The target is a GrdX family protein from Catonella.

Target sequence: MKKKEVLIVTNNPLVKEKIGDSYNIDFIDGGIQDVMEKLRDMIHKGSKLLTHPLSGSVKPGQTPYKSVMIHVVEGNVDADSLLMIEDAIDNCKKFVKRVDEFREGTDEDKRFIDFTLISSGIESFEALK

Starting binder sequence: MDEEELEGLSREELLELLIQLAKLMGRYFPPGNPPAPEELAELYDVVEDAFYARVKKEKEAQQ

Predicted starting complex, target first:
């Protein structure tokens, strides 16, 4: 899999800043739901998730940031990717209040934790080759 | 680890623990890998909640 076929879809400006020289970034100016809906659109065109969109760490009340790595390809819909993204979207709806309730001065920490999660996911993915 | 043990940690210790747990959680992100162990995922969530609650509490006390 070539690096140019990989895209990181993220609303986290720290991920764009730190990883953007290494991977293509699709920066979403929005919330977690906007990130998930962009991923779903790409999956319907045949793209395949390279990291889980929900790993048990994303709750609407905990963080407004999400980063996901996807293989950009056209073709038949990948059933596993579709199931994962639909489950992630349903979970985001269950925790609807988070974006308005950030505000405790934890934004920088939340950006860093999201960056740590995706960086570790990238390292794990790269180790699989 | 329970909430009482987490309250004994400093904010910096909570952050360091959260960073270490985030590194471990990321190992399970690729879909071909086994899912993260339930105990790891639950610990991550508990530590994350504790850290952000601690930061919120400290910033509110400064106002």
């Amino acid at each position: 899999m070539k690096k140019k076929e990989v895209l990181i879809v993220t609303n986290n400006p720290l991920v764009k800043e730190k990883i953007g020289d290494s991977y293509n970034i699709d920066f979403i100016d929005g919330g977690i739901q906007d990130v998930m809906e962009k991923l779903r659109d790409m999956i319907h065109k045949g793209s395949k998730l390279l990291t889980h969109p929900l790993s048990g760490s994303v709750k609407p009340g905990q963080t407004p940031y999400k980063s996901v790595m996807i293989h950009v390809v056209e073709g038949n819909v990948d059933a596993d990717s579709l199931l994962m993204i639909e489950d992630a979207i349903d979970n985001c709806k269950k925790f609807v209040k988070r974006v308005d309730e950030f505000r405790e001065g934890t934004d920088e920490d939340k950006r860093f934790i999201d960056f740590t999660l995706i960086s570790s996911g990238i390292e794990s993915f790269e180790a699989l080759k | 680890m329970d909430e009482e043990e987490l309250e004994g940690l400093s904010r910096e210790e909570l952050l360091e623990l959260l960073i270490q747990l985030a590194k471990l959680m990321g190992r399970y992100f690729p879909p071909g890998n086994p899912p993260a162990p339930e105990e790891l995922a639950e610990l991550y969530d508990v530590v994350e909640d504790a850290f952000y609650a601690r930061v919120k509490k400290e910033k509110e006390a400064q106002q």

All structures and binding effects described here are predicted by computation rather than measured in a laboratory.

## G26N

Problem: G26, in the binder's second helix, only grazes target residues L117, S120, G121 and S124. How does G26N fare?

Solution: The mutant ranks worse, and the starting design remains the baseline. No reliable pose emerges. Glycine probably permits a close approach to the target helix that an added side chain obstructs.

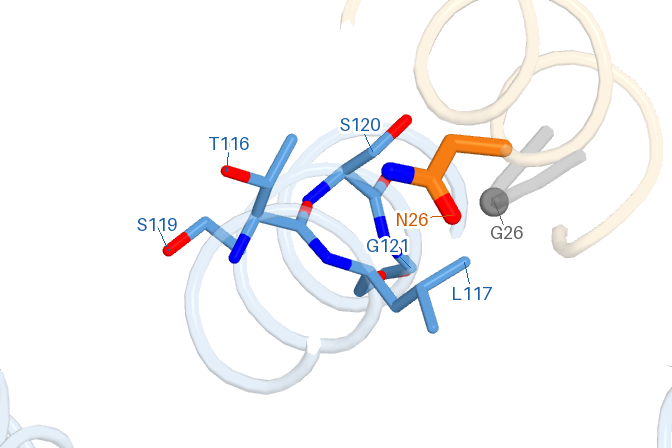
G26N is overlaid on the earlier pose near target L117, S120 and G121, with the old residue gray, the new one orange and target residues blue. In every panel, a dashed line is a polar contact in that particular model; some don't hold up in repeat predictions, and the text doesn't count them.

## I19V/P30A

Problem: The binder's I19, in helix 2, rests against target F112, while its loop residue P30 lies on target S124, F125 and L128. What does I19V/P30A do?

Solution: The ranking is essentially unchanged, so neither mutation is kept. V19 still reaches F112, but A30 only brushes target L50 and T51. Binder R27 and N33 also lose their hydrogen bonds to S124. The contacts do not explain why these losses cost so little.

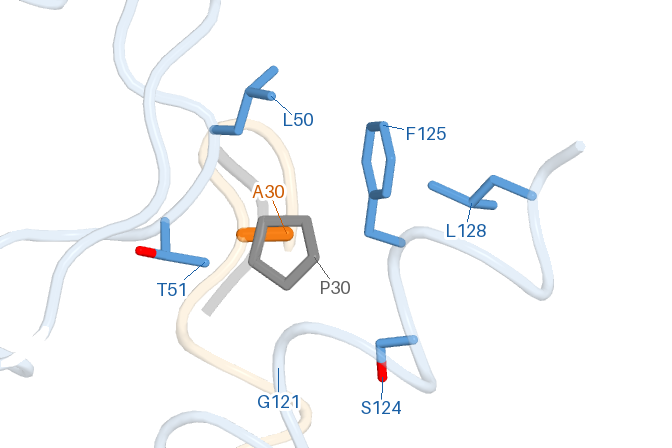
P30A is shown with target L50, T51, S124, F125 and L128.

## R27I

Problem: Binder R27, in helix 2, hydrogen-bonds through its backbone to target S124. What follows from R27I?

Solution: The calculation disfavors it, and the baseline stands. The mutant cannot be placed with confidence, leaving the cause unclear. Isoleucine retains the backbone groups, but its branching may suit this spot less well than flexible, charged arginine.

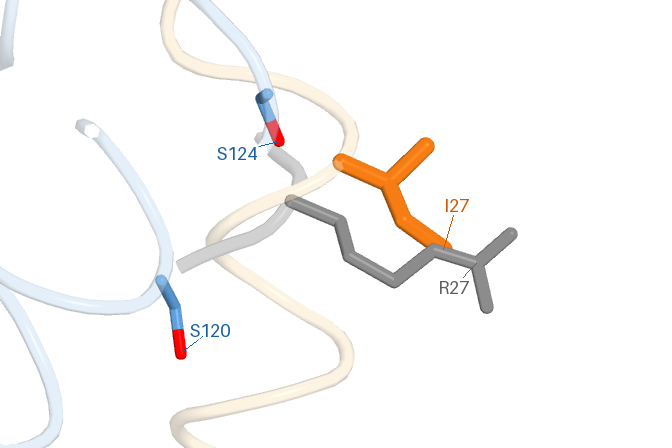
R27I is shown beside target S120 and S124.

## G26Y

Problem: Binder G26 sits lightly against the target helix carrying L117, G121 and S124. What happens with the aromatic ring of G26Y?

Solution: This mutation is predicted to destabilize the complex and is dropped. As with asparagine, the pose is uncertain, which suggests too little room for a side chain.

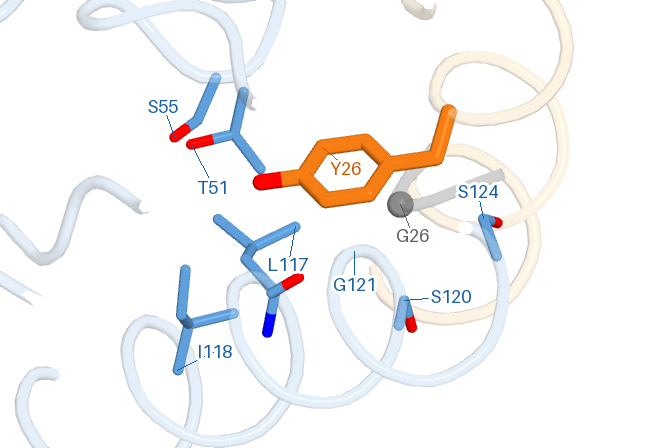
G26Y is shown among target T51, S55, L117, S120, G121 and S124.

## K56E

Problem: K56, in the binder's third helix, has no lasting contact with the target. Does reversing its charge with K56E matter?

Solution: The mutant ranks better and becomes the baseline. E56 lies against target R103 and forms a salt bridge with it. The gain plausibly comes from adding that attraction, removing a positive charge near the arginine, or both.

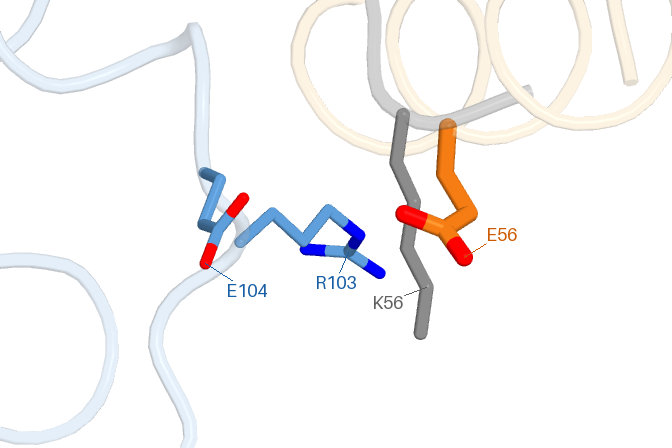
K56E is shown with target R103 and E104.

## P30A

Problem: In the baseline carrying K56E, binder P30 contacts target S124, F125 and L128. How does P30A do alone?

Solution: It ranks far worse and is discarded. A30 holds on to S124 but loses F125 and L128, so proline's ring probably supplies both nonpolar surface and loop stiffness. The neutral I19V/P30A result came from a different baseline, so it does not prove that V19 compensates.

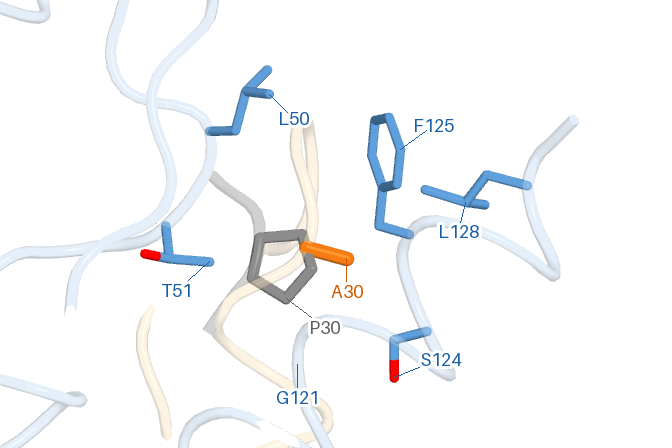
P30A is shown near target S124, F125 and L128.

## G26Q

Problem: Binder G26 skims target L117, S120 and G121. What is the effect of a long, flexible polar side chain, G26Q?

Solution: The calculation strongly disfavors it, leaving the baseline as it is. Q26 makes only the same faint contacts, and the binder shifts. Its L15 and M25 gain target I113 and G56, respectively, and its I19 moves from F112 to T116. Binder A22 loses T116, and K23 loses its backbone hydrogen bond to S120. Crowding would explain all three mutations at position 26.

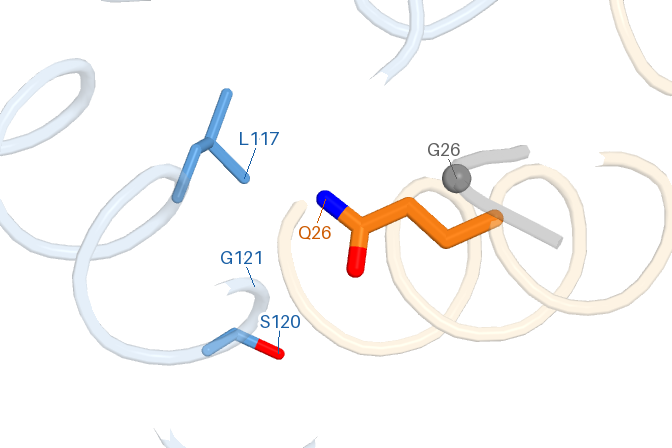
G26Q is shown by target L117, S120 and G121, with the old binder overlaid on the new pose.

## P37L

Problem: Binder P37, early in helix 3, makes no consistent target contact. What comes of P37L?

Solution: Predicted to stabilize the complex, P37L joins K56E in the baseline. L37 leans on target H52, and the pose changes. Binder R11 gains a salt bridge to target D109 and a hydrogen bond to the G105 backbone, while binder L15 also meets D109. Binder F29 gives up T51, L117 and its backbone hydrogen bond with H52. Leucine's longer reach probably helps, though the rearrangement may contribute too.

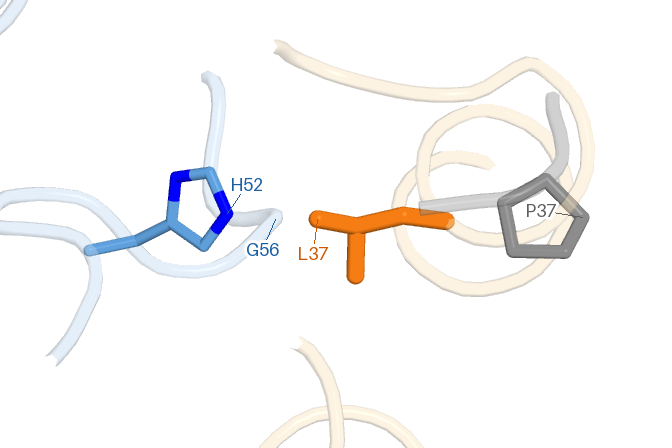
P37L is shown near target H52 and G56, with the old binder overlaid on the new pose.

## Y52L

Problem: Binder Y52, in helix 3, touches target Q62, R103, T106 and K110, hydrogen-bonding to K110 and the Q62 backbone. How does Y52L compare?

Solution: The two rank about equally, and tyrosine stays. L52 contacts target Q62 and F102 without those hydrogen bonds. Nonpolar contact may be enough here, since exposed hydrogen bonds often gain little over bonds to water.

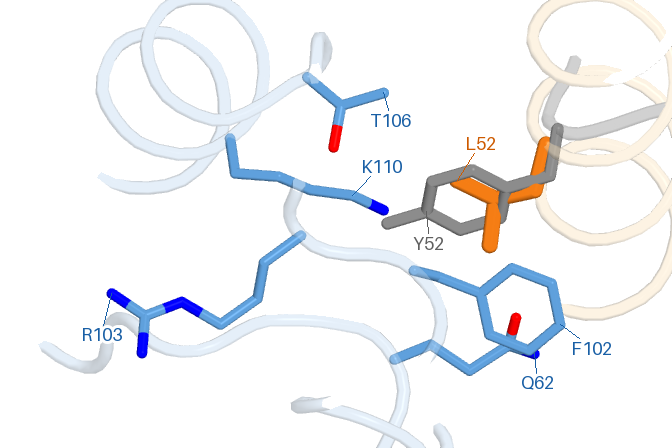
Y52L is shown among target Q62, F102, R103, T106 and K110.

## L37Y

Problem: Binder L37 rests on target H52. How does the larger side chain of L37Y fare?

Solution: This mutant ranks far worse, so leucine is retained. The prediction yields no dependable pose. A rigid ring may be too bulky for the space beside the target's H52 loop.

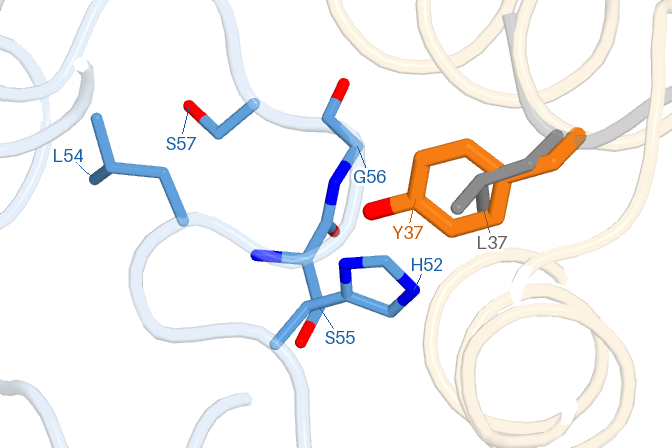
L37Y is overlaid on the earlier pose near target H52, L54, S55 and S57.

## E48D/F51Y

Problem: In binder helix 3, E48 touches target Q62 and forms a salt bridge with K110, while F51 lies against target T106 and D109. What does E48D/F51Y change?

Solution: The calculation favors the pair, and both enter the baseline. The shorter D48 keeps the salt bridge and hydrogen-bonds to Q62. Y51 preserves the ring's contacts, adds K110 and hydrogen-bonds to D109. Both seem well matched to this polar patch, but neither can be credited separately.

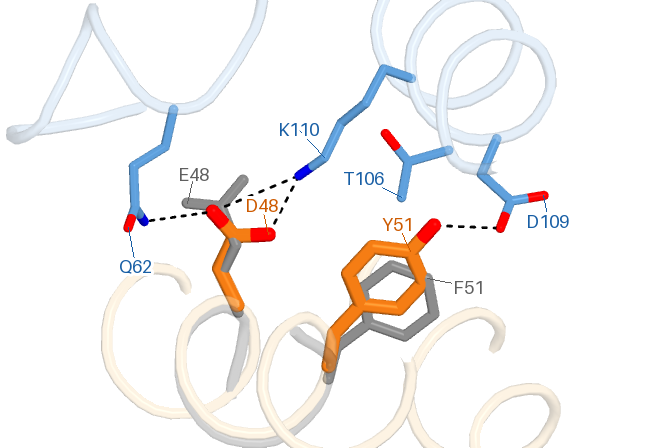
E48D/F51Y is shown with target Q62, T106, D109 and K110.

## Y52L beside D48 and Y51

Problem: Binder Y52 now hydrogen-bonds to the backbone of target Q62 and contacts Q62, R103, T106 and K110. Does Y52L behave differently with its new neighbors?

Solution: Again the ranking hardly moves, and the baseline keeps Y52. L52 touches only Q62, which suggests that tyrosine's wider contacts contribute little overall.

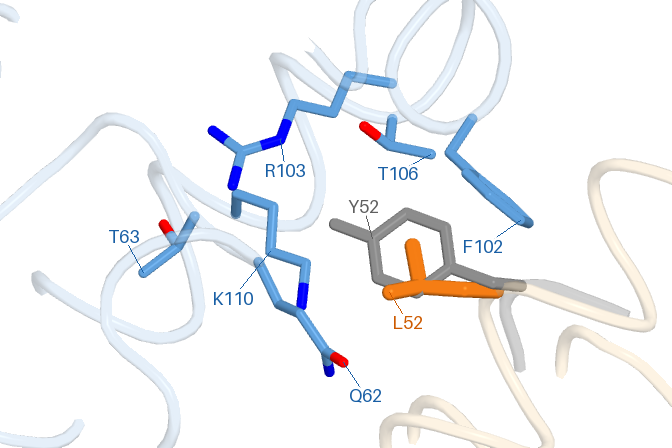
Y52L is shown near target Q62, T63, F102, R103, T106 and K110.

## L37N

Problem: Binder L37 now lies against target H52 and S55. What happens with L37N, similar in size but polar?

Solution: L37N is predicted to destabilize the complex greatly and is set aside. N37 finds no steady partner. In the binder loop, P30 loses target L49, L50 and T51, while P31 picks up L49 and L50. Taken with proline and tyrosine, this points to a need for a medium-sized nonpolar side chain with enough reach.

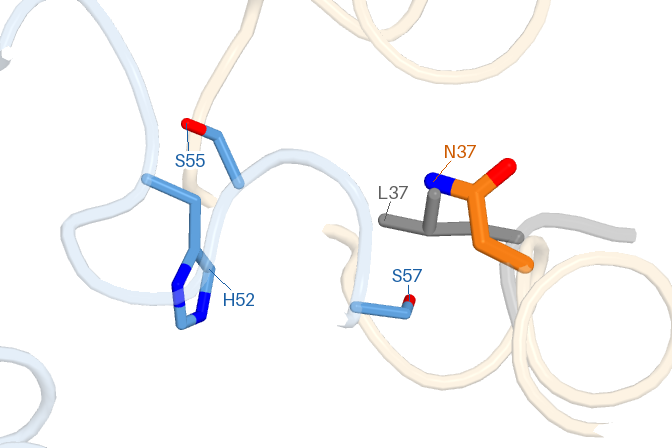
L37N is shown beside target H52, S55 and S57.

## E56Q

Problem: Binder E56 forms a salt bridge with target R103. What does removing its charge with E56Q do?

Solution: The calculation has no clear preference, and E56 stays. Q56 loses steady contact and the pose shifts. Binder I19, K23 and R27 gain contacts with target T116, S120 and S124, respectively, while binder A22 and K23 lose T116 and F29 loses S124. The salt bridge appears dispensable, so K56E may have helped mainly by removing lysine.

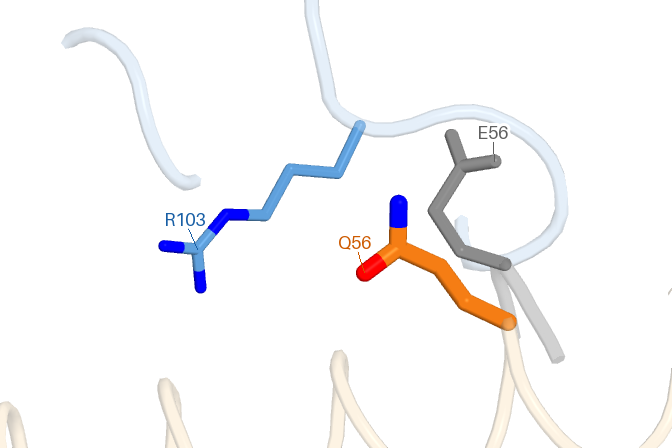
E56Q is shown next to target R103.

## P30A in the current pose

Problem: Binder P30 now nestles among target L49, L50, T51, H52 and M84. How does P30A fare in these surroundings?

Solution: The mutant ranks worse, and proline remains. A30 just grazes L50, and target H52 loses both its hydrogen bond to the binder's G32 backbone and its contact with L37. Proline probably fills this site while holding the neighboring loop in shape.

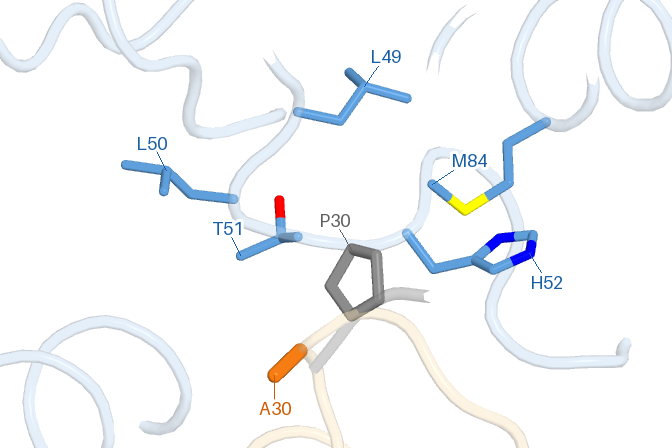
P30A is shown with target L49, L50, T51, H52 and M84.

## Y28E

Problem: Y28, in the binder loop, makes only slight contact with target H52. What is the result of Y28E?

Solution: It is heavily disfavored by the calculation and is not kept. E28 reaches target T51 and S55, binder F29 gains L50, and binder D45 gains a salt bridge to K59 and a hydrogen bond to Q62. However, binder P30 loses L49, H52 and M84. Tyrosine may support the loop's shape, or glutamate's charge may be costly to bury.

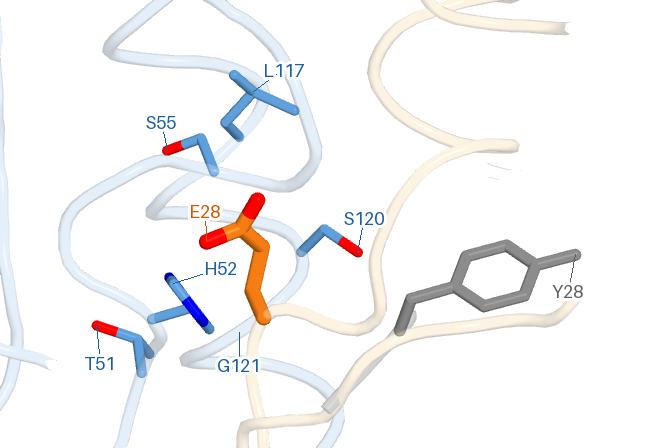
Y28E is shown near target T51, H52, S55 and L117, with the old binder overlaid on the new pose.

## What the predictions favor

The best design carries P37L/E48D/F51Y/K56E. It ranks far better than the start and has a confidently predicted interface.

Final binder sequence: MDEEELEGLSREELLELLIQLAKLMGRYFPPGNPPALEELAELYDVVDDAYYARVEKEKEAQQ

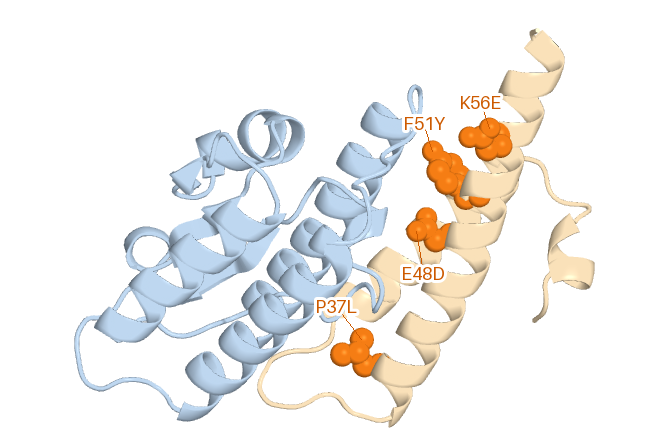
The final complex is shown with the target pale blue, the binder pale orange and the mutated side chains as orange spheres.

Along binder helix 2, the model places nonpolar L15, L18, I19 and A22 against target F112, I113, T116 and L117, with R11 pairing with D109. Glycine is favored at position 26, where the backbone hydrogen-bonds to target G121.

In the binder loop, F29 covers target S124, F125 and L128. The predictions favor tyrosine at 28, proline at 30 against target L49 to H52 and M84, and leucine at nearby 37 against H52 and S55.

Binder helix 3 meets a more polar surface. Its acidic D45, D48 and D49 engage target S57, K59, Q62 and K110, and Y51 hydrogen-bonds to D109, with D48 and Y51 supported only as a pair. Position 52 accepts tyrosine or leucine, and 56 accepts glutamate or glutamine.

The predictions argue against added bulk at binder position 26, isoleucine at 27, glutamate at 28, alanine at 30, tyrosine or asparagine at 37, and lysine at 56 near target R103.